# Designing a minibinder against a bacterial CENP-V/GFA domain

The target is a bacterial CENP-V/GFA domain-containing protein, possibly just one domain of it. Its binding site spans strands, loops and helices, mixing hydrophobic and polar side chains.

Target sequence: MSELSVAKGSCLCGAVKVSTASMNPHVAACHCSMCRKWGGGALLGVECNDGVSFEGEENIRVYQSSEWAERGFCNKCGSHLFYRLKQNNHYYIPVGIFEEKENLVFDLQVFIEEKPRYYSFANETKNMTGEELFAMFTSSSEN

Starting binder, 70 residues in three helices: GKLTLLLQILKEMIKIAEVNGMSSTHEFFAGGLLDKYKNKSDEELEKILEKFKKRYEKIAKKNAKRKKNQ

Predicted complex (target, then binder):
Amino acid sequence: MSELSVAKGSCLCGAVKVSTASMNPHVAACHCSMCRKWGGGALLGVECNDGVSFEGEENIRVYQSSEWAERGFCNKCGSHLFYRLKQNNHYYIPVGIFEEKENLVFDLQVFIEEKPRYYSFANETKNMTGEELFAMFTSSSEN
Amino acid sequence: GKLTLLLQILKEMIKIAEVNGMSSTHEFFAGGLLDKYKNKSDEELEKILEKFKKRYEKIAKKNAKRKKNQ
Repeated sequence: MSELSVAKGSCLCGAVKVSTASMNPHVAACHCSMCRKWGGGALLGVECNDGVSFEGEENIRVYQSSEWAERGFCNKCGSHLFYRLKQNNHYYIPVGIFEEKENLVFDLQVFIEEKPRYYSFANETKNMTGEELFAMFTSSSEN
Repeated sequence: GKLTLLLQILKEMIKIAEVNGMSSTHEFFAGGLLDKYKNKSDEELEKILEKFKKRYEKIAKKNAKRKKNQ
């Protein structure tokens, strides 16, 4: 897979700082209705599974968005900080939180059938429907 | 109940992603699939769970055979 990298970032007001040793530089967009309602558009994020730490955690408010996932945001400025999958403590962080800009690759869009018509990304990406995501988990794609 | 089935489905999807070397970004989108699955019947969810268990079992057998042959 892609080389993982160290990354640092913060919420808009600076009250919450985030760091990770293992940011995956592949950016994905999620067009599902929950993501669009949460942030006003597609959620463009990166995977950060190991070594995620926060400074200013007392300023993080957490919304239990489902029985398996929660979403965190800064309670001072409202910046969205993460989607966390509870079972394995894996983080998906809006990429704009991080200072890194140059070594990121936007190459995946998911739940493309839920994308409203009023926008499109010009990037060349793999575009997947929810059914195609399901098929990835049930089918032998290569071996 | 239904919540138990959904959590079991998520567990199998995570296991499949790990053994297939899939990016864990795909694991986050599994959560989005579960949001859609809330509207399915228990019978449909049981079928989905069985498909994922069988898929994982196939991958695990293949990996164990490769490990023994090395």

All structures and binding effects here are model predictions, and experiments might disagree. Each step changes the binder and is compared with the parent, the best design so far.

## The hydrophobic contacts of helices 2 and 3

The first step pairs Phe52Trp with Arg55His, and computed binding goes down sharply. In the parent, Phe52 rests on target Phe134, Phe137 and Thr138, while Arg55 lies along target Thr138, Ser139 and Ser140. The variant cannot be placed reliably on the target. Tryptophan may be too bulky or histidine too short, but their effects cannot be separated.

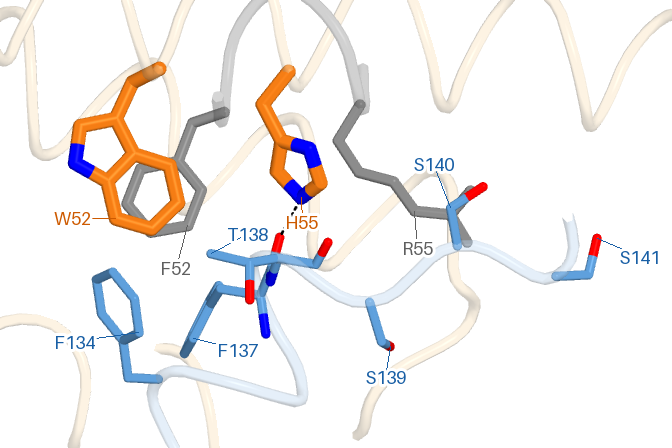
Phe52Trp and Arg55His near target Phe134, Phe137 and Thr138, with old side chains gray, new ones orange and target residues blue. Each close-up shows one of several predicted models, with close polar atoms joined by dashes; the text follows the consensus of the predictions, so the two can differ.

With Leu34Tyr, predicted affinity falls steeply. The parent's leucine sits against target Trp68, whereas the variant yields no dependable complex. A large, rigid ring may not fit beside that tryptophan.

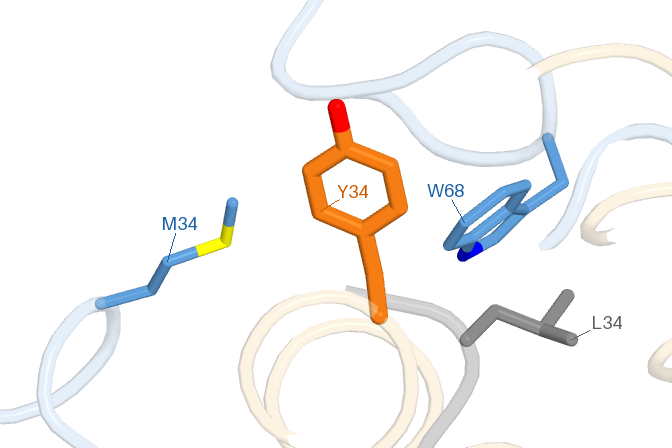
Leu34Tyr with target Met34 and Trp68.

His26Tyr is expected to make a stronger binder. Histidine touches only target Met136; tyrosine keeps that contact and adds target Leu108 and Leu133. The larger ring probably covers more of this hydrophobic patch. This design becomes the parent.

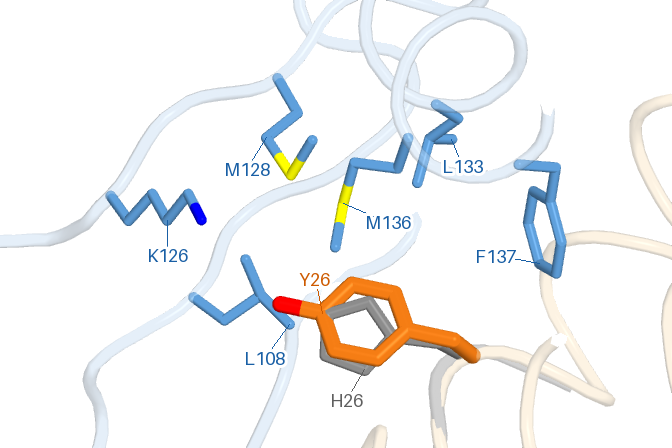
His26Tyr among target Leu108, Leu133 and Met136.

When Phe28Ile and Leu33His are made together, predicted binding is reduced. Phe28 nestles among target Glu47, Tyr83, Leu85, His90, Tyr91 and Tyr92; isoleucine retains only Tyr83 and His90, despite a new backbone hydrogen bond to Tyr83. His33 keeps target Phe111 and reaches Cys32, but gives up leucine's contacts with target Gly130, Leu133 and Phe134. Either loss of hydrophobic packing could be responsible.

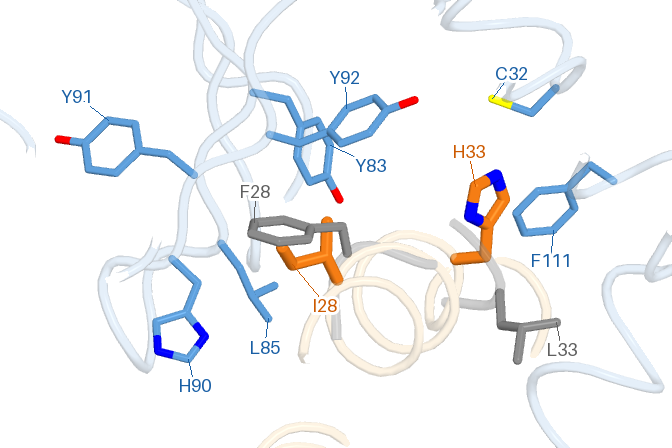
Phe28Ile and Leu33His with target Tyr83, His90, Tyr92 and Phe111.

## Around target Leu85, Asn88 and Trp68

Ile14Val leaves predicted binding essentially unchanged. Isoleucine leans on target Leu85, which the shorter valine only grazes. That contact seems to contribute little, and the parent stays.

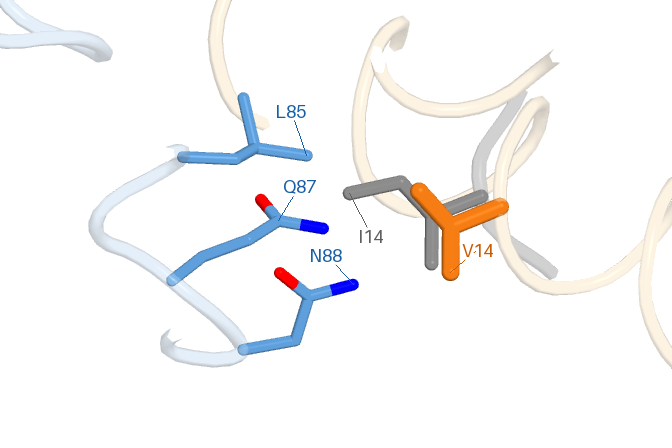
Ile14Val beside target Leu85, Gln87 and Asn88.

After Glu27Thr, computed binding holds about level. Glutamate's hydrogen bonds to target Asn88 and His90 disappear, and threonine hardly reaches the surface. New packing elsewhere, including binder Leu10 on target Leu85, may compensate. Glu27 is retained.

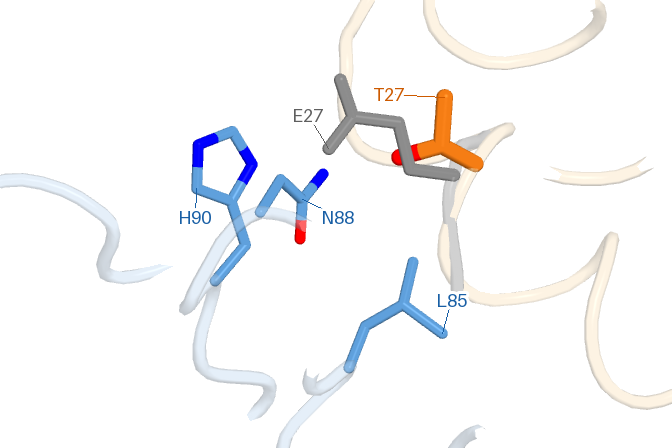
Glu27Thr near target Leu85, Asn88 and His90.

The next step combines Leu34Val with Asp35Glu, and predicted affinity rises. Valine preserves leucine's contact with target Trp68. Glutamate, one carbon longer than aspartate, still meets target Met34 and now touches Trp68 too. The pair may fit this surface more comfortably, though neither change can be credited alone. Both are carried forward.

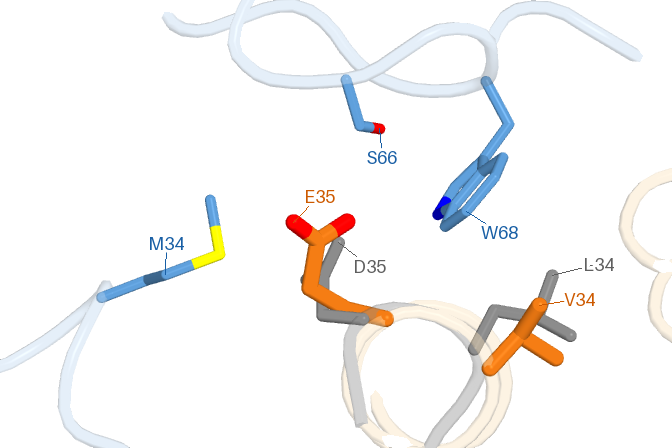
Leu34Val and Asp35Glu with target Met34, Ser66 and Trp68.

## The rim of the site and the face of helix 1

Predicted binding is much the same with Asn20Asp. Asparagine just brushes target Ser141, and aspartate forms a hydrogen bond to it. Such a bond near a chain end probably competes with water and earns little, so the change is not kept.

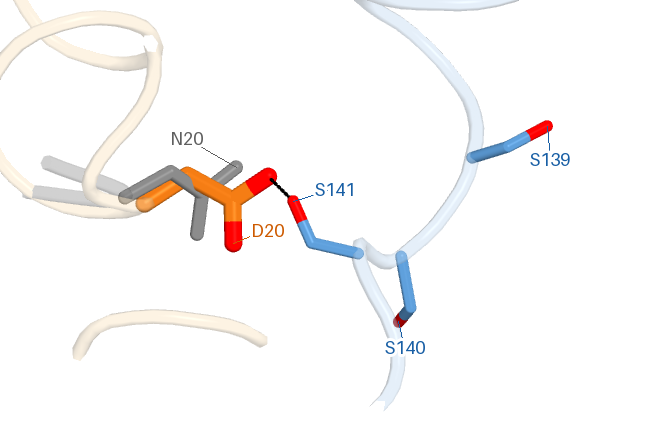
Asn20Asp beside target Ser139, Ser140 and Ser141.

Leu7Glu together with Glu27Pro is expected to give a weaker binder. Position 7 trades packing on target Trp68 for a backbone hydrogen bond to target Gln87, and brings a negative charge close to target Glu67. Proline loses the bonds to target Asn88 and His90 and could strain helix 2. Repulsion and strain are both plausible causes.

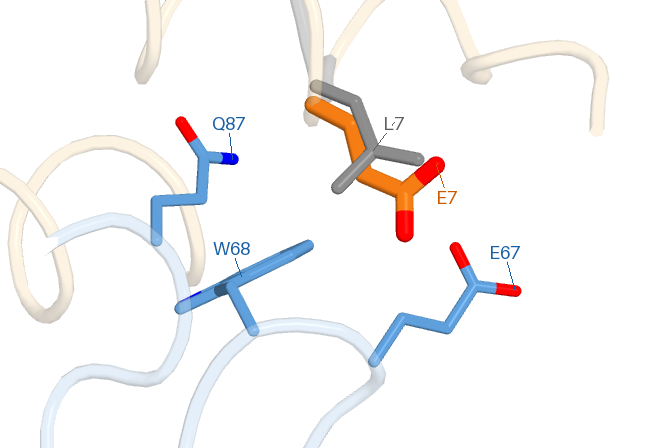
Leu7Glu with target Glu67, Trp68 and Gln87.

## Helix 2 and the loop leading into it

Computed binding goes down with Gly31Val. The glycine backbone forms a hydrogen bond with target Trp68, which valine replaces with side-chain packing. Binder Glu35 gains a bond to that tryptophan, but binder Leu7 loses contact with it. The added bulk may disturb a close fit.

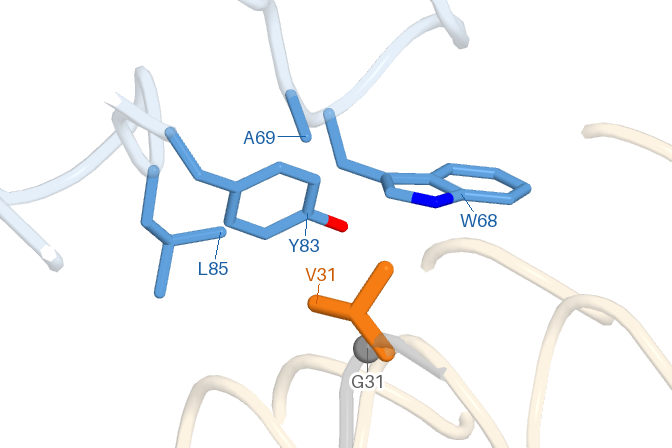
Gly31Val among target Trp68, Ala69, Tyr83 and Leu85.

Ser24Pro leaves predicted affinity about where it was. Serine makes hydrogen bonds to target Glu47 and Asn49, while proline simply rests against Glu47. Binder Ser23 and Thr25 lose their bonds to Glu47 as well. Proline often suits the start of a helix, which might offset these losses. The parent stands.

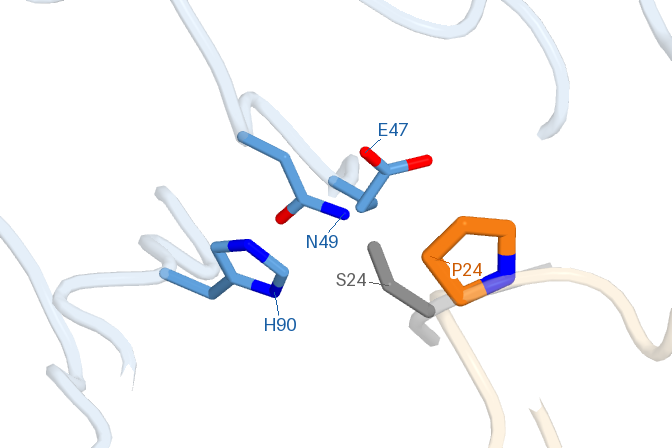
Ser24Pro beside target Glu47, Asn49 and His90.

For Ala30Gly, predicted binding is reduced. Alanine's methyl group touches target Phe137, and glycine gives up that contact, only skimming target Leu133. Lost packing and a more flexible helix may both contribute.

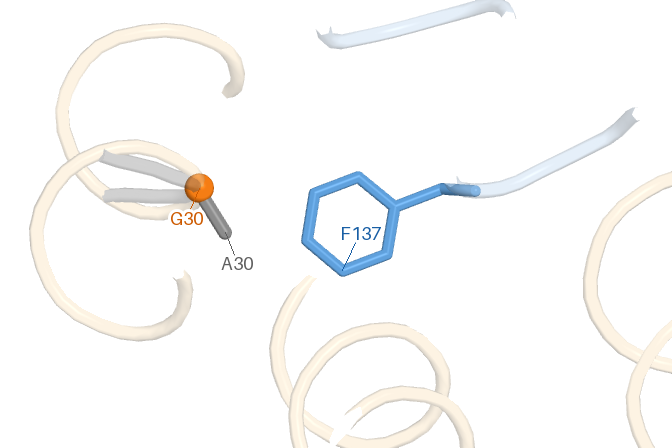
Ala30Gly next to target Phe137.

Ser24Tyr produces no clear shift in computed binding and is not adopted. The backbone bond to target Glu47 survives, while serine's side-chain bonds give way to ring contacts with target Glu47, Asn49 and His90. Position 24 appears tolerant of very different shapes.

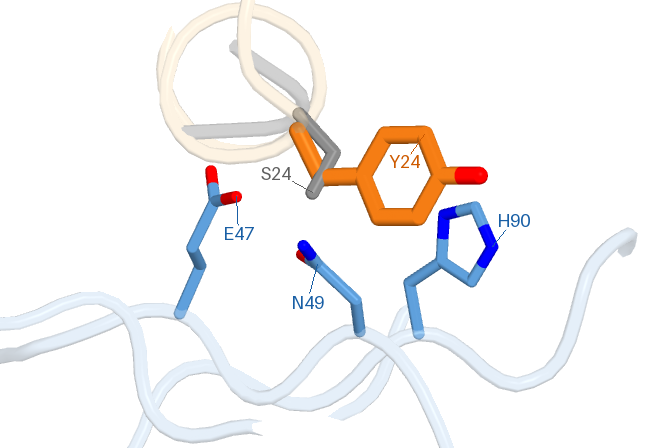
Ser24Tyr with target Glu47, Asn49 and His90.

Combining Ser23Lys with Tyr26Phe is expected to make a much weaker binder. Lysine loses serine's hydrogen bond to target Glu47 and scarcely reaches target Asp107; binder Ser24 also loses its backbone bond to Glu47. Phenylalanine keeps tyrosine's contacts and adds target Met128. The contacts do not explain so large a drop, since Ser24Pro shed those same bonds at no clear cost.

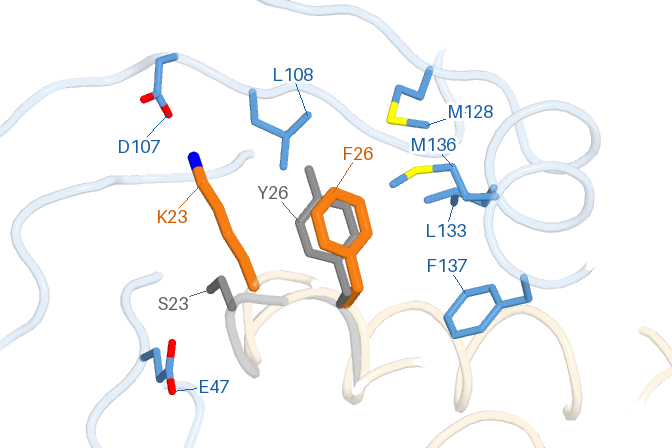
Ser23Lys and Tyr26Phe with target Glu47, Asp107, Leu108, Met128 and Met136.

With Gly32Ile, computed binding goes up. Glycine makes only glancing contact with target Phe111, whereas isoleucine fits against target Cys32, Tyr83 and Phe111. Binder Phe29 also picks up target Cys30 and Phe111, while leaving Leu108. The new side chain probably fills an empty hydrophobic space, and this design becomes the parent.

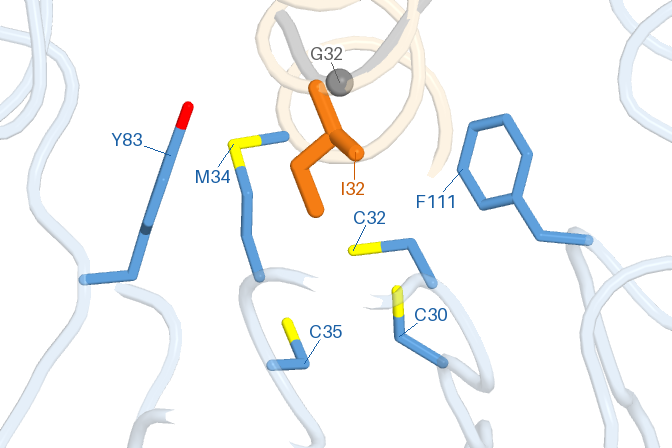
Gly32Ile among target Cys30, Cys32, Tyr83 and Phe111.

Predicted affinity falls with Glu27Ser. The bonds to target Asn88 and His90 vanish, and binder Phe29 slips away from target Cys30 and Phe111. Threonine lost the same bonds without penalty in an earlier parent, so the difference may lie in the surrounding packing.

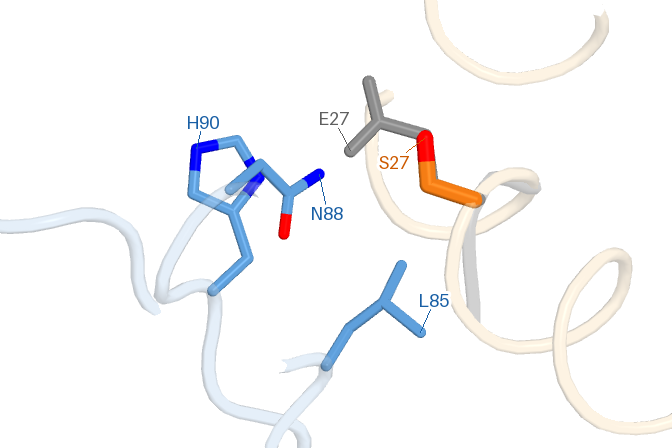
Glu27Ser near target Leu85, Asn88 and His90.

Thr25Asp is expected to give a weaker binder. Threonine bonds to target Glu47 through both backbone and side chain. Aspartate does neither, and binder Ser23 and Ser24 also lose bonds to Glu47. Because Ser24Pro tolerated similar losses, the negative charge near that glutamate is the likelier cause.

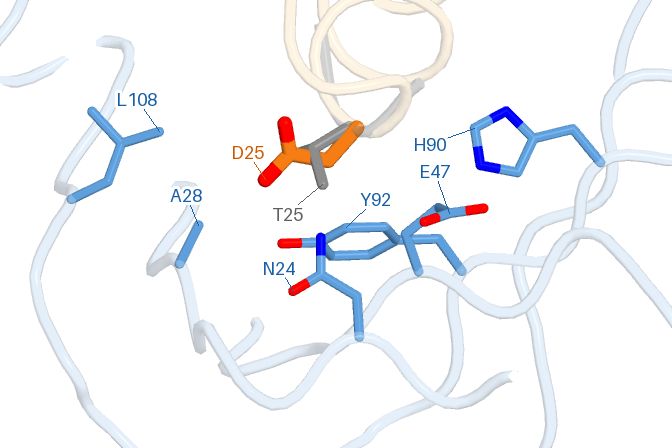
Thr25Asp with target Ala28, Glu47, Tyr92 and Leu108.

When Ile14Arg accompanies Ile32Lys, predicted binding is greatly reduced. In the parent, Ile14 touches target Gln87, and Ile32 lies against target Cys32, Tyr83 and Phe111. No trustworthy complex emerges for the variant. Burying lysine among those hydrophobic groups could be costly, although the arginine may share responsibility.

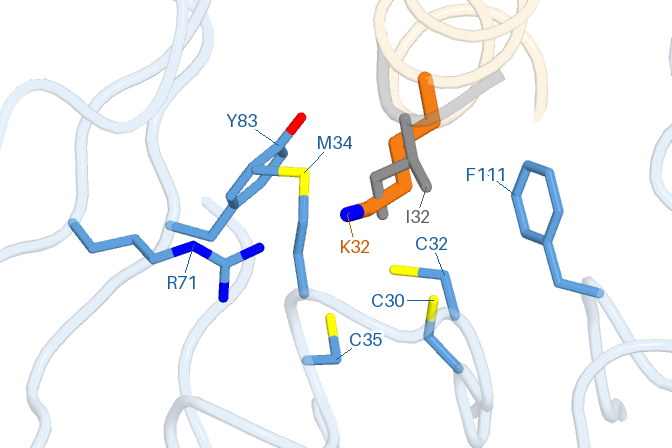
Ile32Lys with target Cys32, Tyr83 and Phe111.

## What the target asks of a binder

The best design carries His26Tyr, Gly32Ile, Leu34Val and Asp35Glu. Its interface is modelled with confidence, and it is expected to be a much stronger binder than the starting design.

Final sequence: GKLTLLLQILKEMIKIAEVNGMSSTYEFFAGILVEKYKNKSDEELEKILEKFKKRYEKIAKKNAKRKKNQ

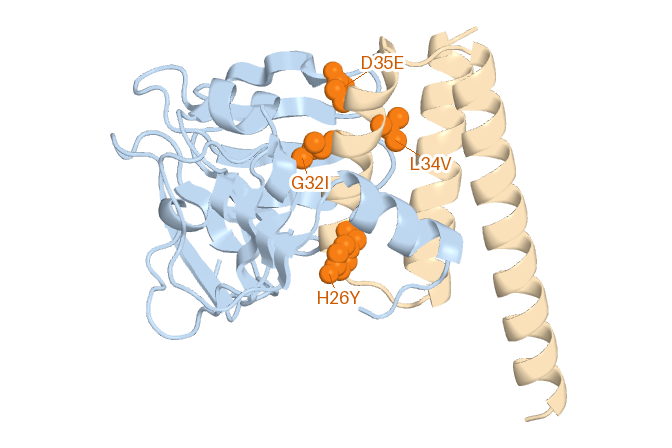
The final complex, with the target pale blue, the binder pale orange and side chains that differ from the start as orange spheres.

The predictions favor a closely packed, largely hydrophobic helix 2. Binder Tyr26 covers target Leu108, Leu133 and Met136, and binder Ile32 fits against target Cys32, Tyr83 and Phe111. Binder Phe28, Phe29 and Leu33 make broad contacts around them, with Phe52 of helix 3 resting on target Phe134 and Phe137, though none of these four is tested alone.

Near target Trp68, the predictions favor glycine at binder position 31 and the Val34 and Glu35 pair. Binder position 30 prefers alanine to glycine. At the polar edge, Thr25 and Glu27 are worth keeping, while position 24 accepts serine, proline or tyrosine.

The predictions argue against valine at binder position 31, tyrosine at 34 and aspartate at 25, beside target Glu47. More tentatively, since the evidence comes from paired changes, they also discourage charged or polar side chains at binder positions 7, 32 and 33.